The target is a KTSC domain-containing protein from Sphingobacteriaceae.

Target sequence: MREFKYQLINDPRLFEVSRDINGDDELYSIFDVRLNDSHYEYLYRNNANGEYSTTPKSLFSSLEIDQFKAAIEKELNTEA

Starting minibinder sequence: SEEEEKEKENEKYLSKIEKDIKKEAKGYKKLVKEGKANKKERRRYRRKLHKLLREIDEVLDQPNVSDKVKDKANRVAQEAIRDLREADQ

Predicted complex (target, then binder):
Amino acid sequence: MREFKYQLINDPRLFEVSRDINGDDELYSIFDVRLNDSHYEYLYRNNANGEYSTTPKSLFSSLEIDQFKAAIEKELNTEA
Amino acid sequence: SEEEEKEKENEKYLSKIEKDIKKEAKGYKKLVKEGKANKKERRRYRRKLHKLLREIDEVLDQPNVSDKVKDKANRVAQEAIRDLREADQ
């Protein structure tokens, strides 16, 4: 998956999403979400069921996580 | 009470995770200082820290987690996140 930019609905912030390949294992794919060239949050994709989670005390709401999920899955599918 | 025993059990588990985070960070920082932190070592380190973060999140996913446990889990998680950021340097 190539790094891509993403903007949440009704949010002025422009995030960059990249895959943290160095952290991946068989069970989880890991995505680094950056803002202004700095790490903002991690997203974890459970590869068995496609569910997404964040770090504890997440900086994103469930609605924001769902938006990132849709964007990431689109990018993953484009590179398939 | 069962609630107090579960709280103590969770706190002990989080302390173990915290110890593992500190051990991993100390070991990796030593490799960096010695010039031995290659791609393989960086990958192992990042995989371990992310795994520990998910283990913390599993504690928080339990029903009826106390505020004391939540606060400790968040503090321990922030330590691992800080270590991951430093490893990006």

Every structure and every effect on binding described here is a computed prediction, not a measurement.

## Candidate 1

Is it correct that R46K with R47N outperforms the starting binder? No, it is predicted to underperform. On the binder's second helix, Lys46 keeps the salt bridge to target Asp20 but loses arginine's hydrogen bond to Tyr42. Asn47 hydrogen-bonds to the target backbone but no longer rests against Asp25. Arginine's reach may matter at either site. The starting sequence remains the working design, the one on which new swaps are made.

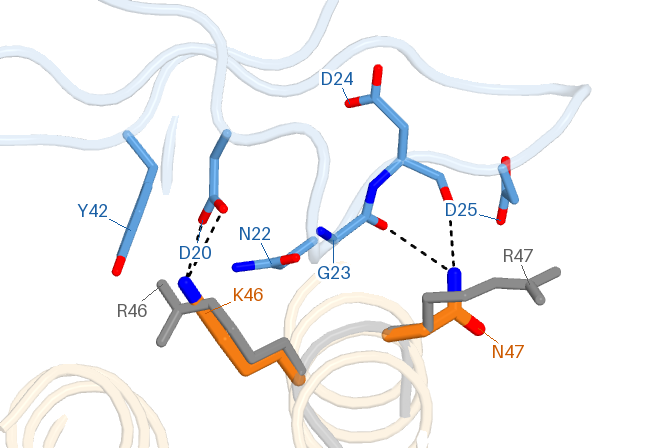
R46K and R47N near target Asp20, Asp25 and Tyr42, with old side chains gray, new ones orange and target residues blue. In every panel, a dashed line is a polar contact in that particular model; the description keeps to bonds found in a majority of the models.

## Candidate 2

Tighter or looser binding after H50F and A77R? Much looser, by prediction. Binder His50 hydrogen-bonds to target Asp20 and Tyr44, while Ala77 sits against target Pro56. Phenylalanine cannot make those bonds, and arginine may crowd the proline, but the candidate has no reliable pose in which to check either idea.

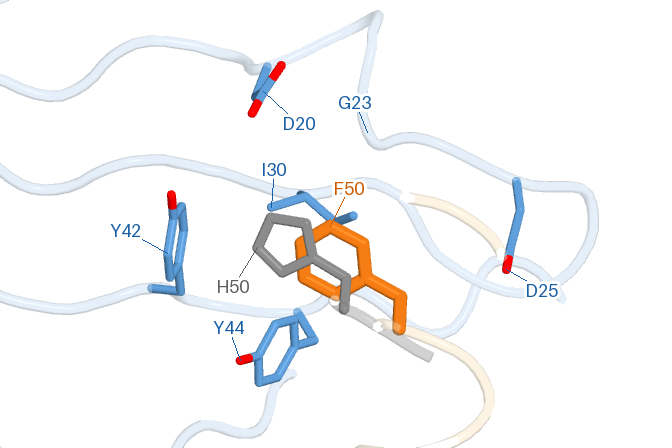
H50F among target Asp20, Ile30, Tyr42 and Tyr44.

## Candidate 3

R43L with D57F makes a better binder: agree or disagree? Disagree; modelled binding is far worse. In the working design, Arg43 leans on target Asn22, and Asp57 only grazes the target loop around Thr54. Greasy side chains may suit these polar surroundings poorly, though the new contacts are too uncertain to say.

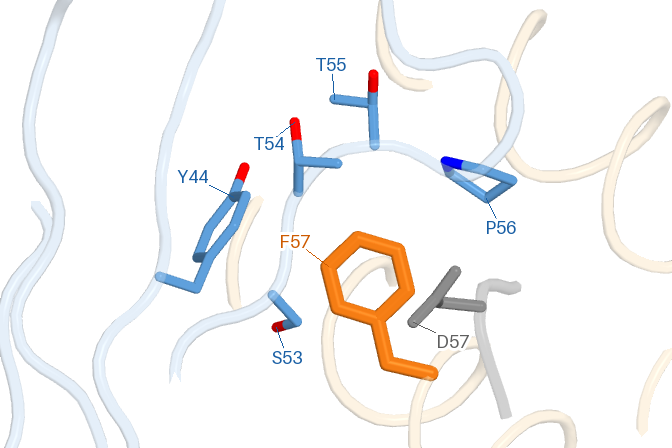
D57F beside target Ser53, Thr54, Thr55 and Pro56.

## Candidate 4

Would R43S with R54N improve the working design? No, a large setback is predicted. Binder Arg54 forms a salt bridge with target Asp25 and lies against Tyr28 and Tyr44. Short, neutral asparagine probably cannot do both jobs, and serine at 43 may fall short of target Asn22. No trustworthy arrangement of the complex emerges.

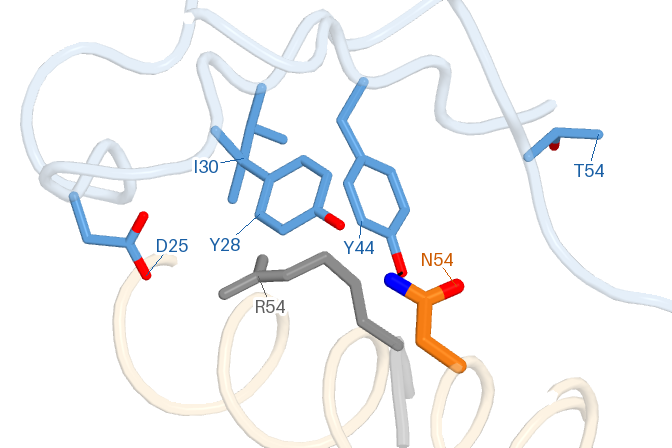
R54N near target Asp25, Tyr28 and Tyr44.

## Candidate 5

Judge R54D with I81Q: does binding drop? Yes, predicted binding drops steeply, and the binder's placement becomes uncertain. Aspartate at 54 would face target Asp25 with a like charge, plausibly turning attraction into repulsion. On the binder's third helix, polar glutamine replaces the isoleucine that rests on target Thr55, which may add to the cost.

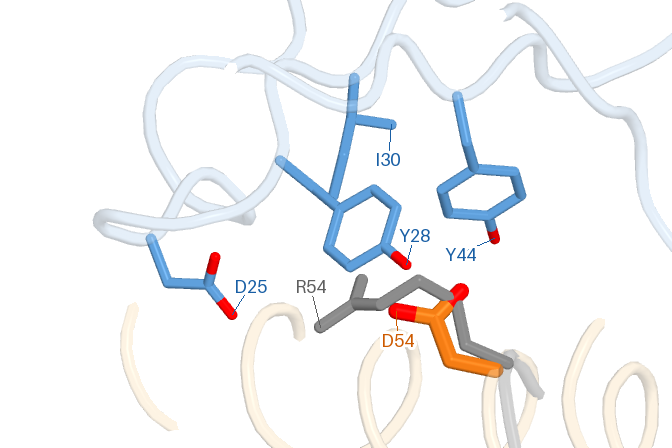
R54D, laid onto the working design's pose, near target Asp25, Tyr28 and Tyr44.

## Candidate 6

Is it fair to say that R42H with L84E outperforms the working design? No, it is expected to underperform by a wide margin. Binder Arg42 hardly reaches target Asn22, whereas binder Leu84 lies against target Tyr42. A carboxylate beside that ring seems the likelier problem, but without a dependable pose this remains an inference.

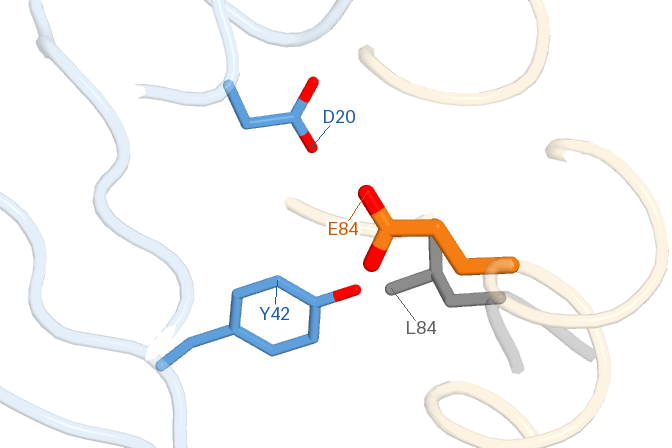
L84E beside target Tyr42 and Asp20.

## Candidate 7

Is binding tighter or looser with R46P and L84I? Looser, in the prediction. Proline lacks the groups with which binder Arg46 holds target Asp20 and Tyr42, and it tends to disrupt helices. Isoleucine at 84 stays hydrophobic but presents a different shape to the same tyrosine. Either could contribute, and the new contacts are unresolved.

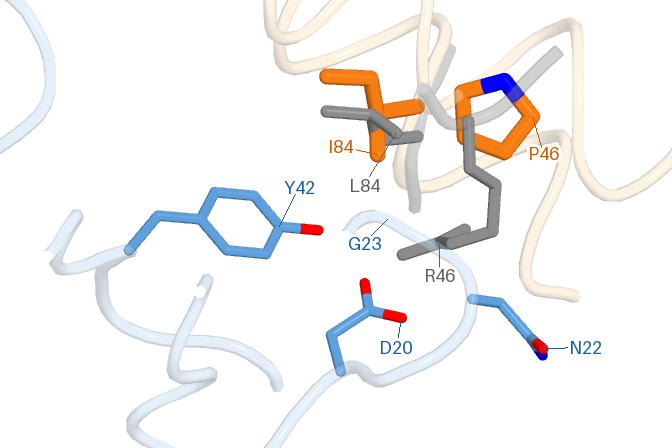
R46P and L84I around target Asp20, Asn22 and Tyr42.

## Candidate 8

R54Y with I56Y beats the working design: agree or disagree? Disagree; it is computed to bind far worse, with no settled pose. Tyrosine at 54 cannot replace the salt bridge to target Asp25, and at 56 it may be too bulky where isoleucine meets target Pro56.

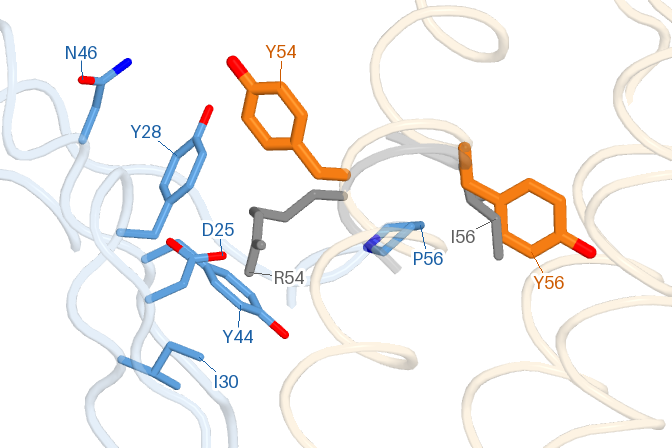
R54Y and I56Y, laid onto the working design's pose, near target Asp25, Tyr28, Tyr44 and Pro56.

## Candidate 9

Would adopting R47M and R85K improve the binder? No, the prediction is a setback. Met47 still touches target Gly23 and Asp25 but loses arginine's hydrogen bond to the Asp24 backbone. Binder Arg43 picks up a bond to that backbone, and Lys85 keeps the contact with target His39. Removing a positive charge beside this acidic loop may explain the loss.

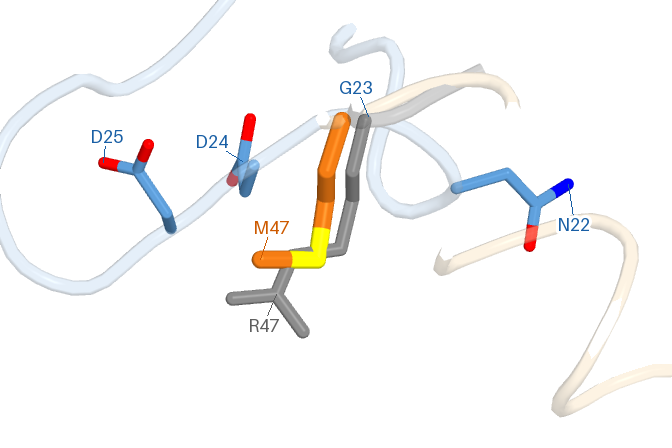
R47M against target Gly23, Asp24 and Asp25.

## Candidate 10

Consider R46K with R54A: does binding fall? Yes, modelled binding falls sharply. Alanine offers neither the charge nor the length that binder Arg54 uses against target Asp25, Tyr28 and Tyr44. Lys46 may again miss the hydrogen bond to target Tyr42, although this complex is too uncertain to tell.

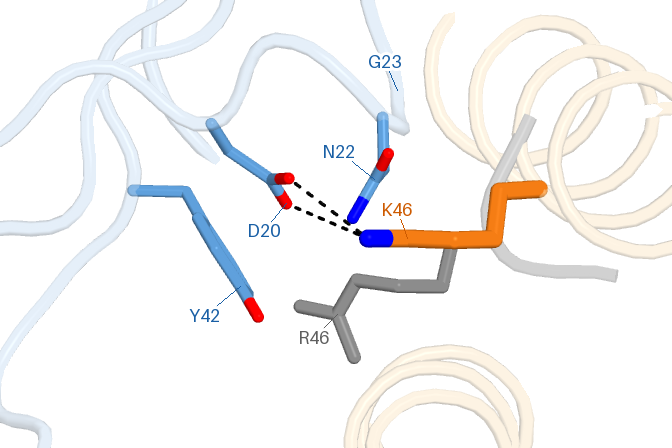
R46K near target Asp20, Asn22 and Tyr42.

## Candidate 11

Is it correct that N74Y with R85E outperforms the working design? Correct; the predicted gain is large. On the binder's third helix, Asn74 touches only target Lys57, while Tyr74 covers Pro56 as well. Aromatic rings often pack well against proline, which may explain the gain.

Glu85 touches target His39 as arginine did, but its reversed charge could also matter, so neither swap earns sole credit. Both carry forward into the working design.

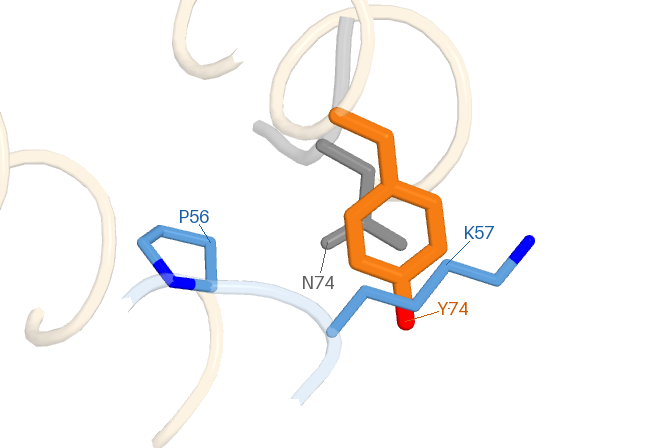
N74Y beside target Pro56 and Lys57.

## Candidate 12

Tighter or looser after R43K and I81K? Looser, as modelled. Binder Lys43 keeps the contact with target Asn22. Lys81 still touches target Thr55, adding a hydrogen bond to it and a salt bridge to Glu41. Elsewhere, binder Asp88 is no longer close to the like-charged target Asp32, but binder His50 loses its hydrogen bond to target Asp20. That loss may outweigh the apparent gains.

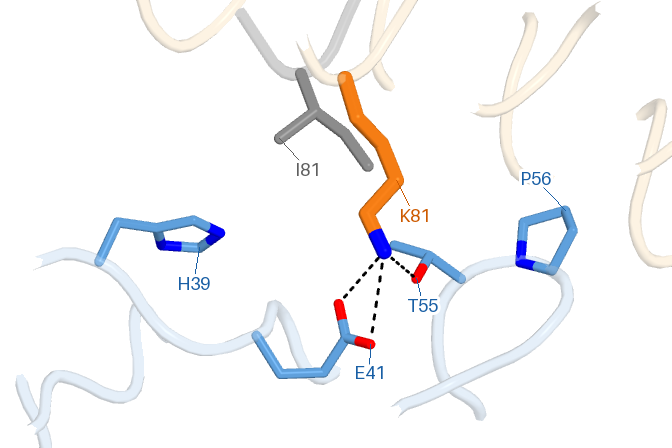
I81K near target His39, Glu41 and Thr55.

## Candidate 13

R43K with R54L gives a better binder: agree or disagree? Disagree; predicted binding is worse. Lys43 still meets target Asn22, and Leu54 preserves the packing against target Tyr28 and Tyr44. The salt bridge to Asp25 disappears, suggesting that hydrophobic contact replaces only part of what arginine supplies.

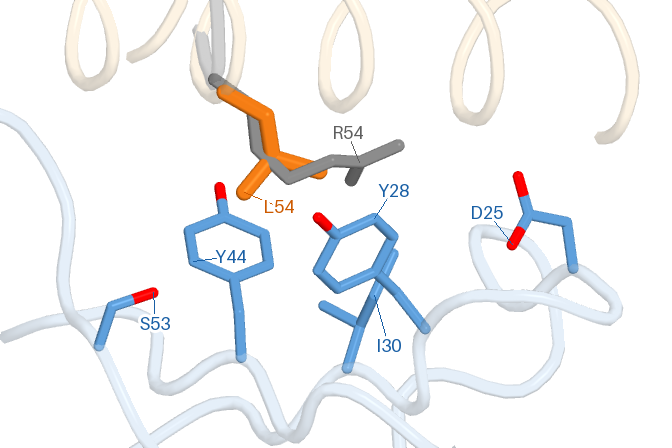
R54L near target Asp25, Tyr28 and Tyr44.

## Candidate 14

Would moving to R54L with D57H be an improvement? No, it is a large computed setback. Binder Leu54 again keeps the target's tyrosines and gives up the salt bridge. His57 settles against target Pro56, which aspartate only brushes. The contacts do not explain why this pair falls so far.

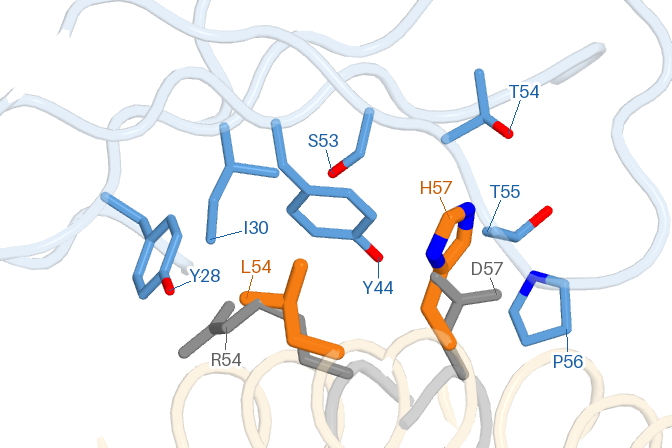
R54L and D57H near target Tyr28, Tyr44 and Pro56.

## Candidate 15

Judge L53I with I56L: does binding drop? No, it is predicted to climb. Binder Leu53 only skims the target, whereas Ile53 sits against target Tyr44 and Thr55. Meanwhile, Leu56 largely gives up isoleucine's contact with target Pro56. These swaps only move a side-chain branch, so a better fit of shape is the likely reason. Both join the working design.

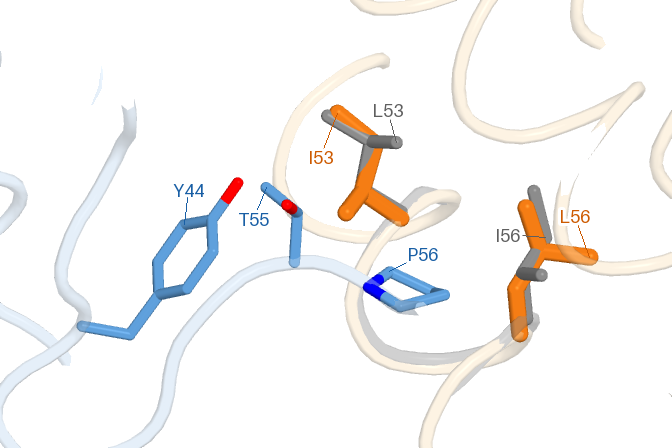
L53I and I56L beside target Tyr44, Thr55 and Pro56.

## Candidate 16

Is it true that R54L with I81K outperforms the working design? No, it is expected to underperform. Binder Lys81 again bonds to target Glu41 and Thr55, while Leu54 keeps its tyrosine contacts but cannot pair with target Asp25. A salt bridge gained at one site apparently does not repay one lost at another.

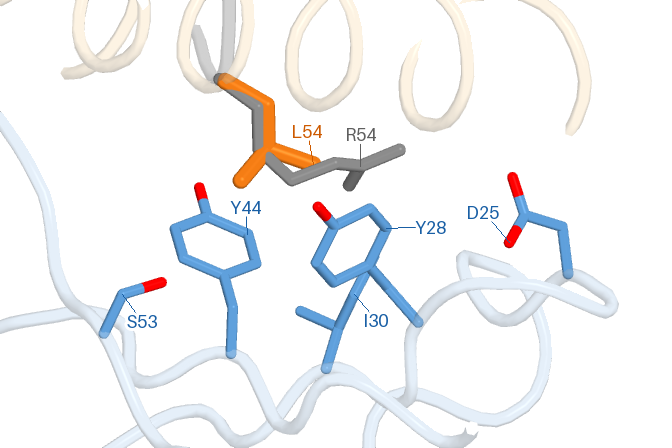
R54L among target Asp25, Tyr28, Ile30 and Tyr44.

## Candidate 17

Tighter or looser with A77S and I81K? Neither, really; predicted binding is about equal. Ser77 rests on target Pro56 as alanine does, and Lys81 bonds to target Glu41 and Thr55 while also touching Tyr42. Other contacts shift too: binder Asp71 gains a salt bridge to target Lys57, for example, but binder Tyr74 leaves target Pro56. Gains and losses may cancel, and neither swap is kept.

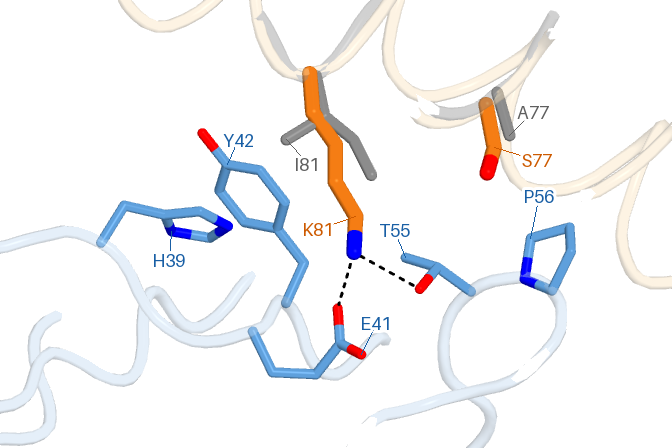
A77S and I81K near target Glu41, Tyr42, Thr55 and Pro56.

## What the predictions favor

The best design is candidate 15, which carries L53I, I56L, N74Y and R85E. It is predicted to bind far better than the start, and its interface is modelled with confidence.

Final sequence: SEEEEKEKENEKYLSKIEKDIKKEAKGYKKLVKEGKANKKERRRYRRKLHKLIRELDEVLDQPNVSDKVKDKAYRVAQEAIRDLEEADQ

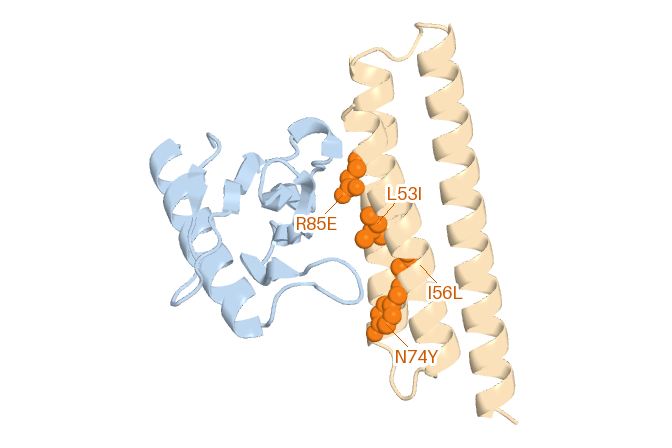
The final complex, with the target pale blue, the binder pale orange and side chains that differ from the start as orange spheres.

The predictions favor long, positive side chains on the binder's second helix, facing the target's acidic stretch from Asp20 to Asp25. Arg46 pairs with target Asp20, Arg47 bonds to the backbone of target Asp24, and Arg54 pairs with target Asp25 while lying against its neighboring tyrosines. Among them, binder His50 supplies a ring that both packs and hydrogen-bonds.

Around target Tyr42, Tyr44 and the loop from Thr55 to Lys57, they favor well-fitted, largely nonpolar binder side chains: branched Ile53, aromatic Tyr74, a small residue at 77, and Leu60, Ile81 and Leu84. Leu56 and Glu85 arrive alongside Ile53 and Tyr74 respectively, so their individual contributions are unknown.

The clearest thing to avoid is replacing binder Arg54, since every candidate that does so has weaker predicted binding. Pairs that remove Arg43, Arg46, Arg47, His50 or Leu84 also fare poorly, though no swap is tested alone. Extra contacts are no guarantee either: Lys81 repeatedly adds a salt bridge, yet no candidate carrying it is predicted to improve on the working design.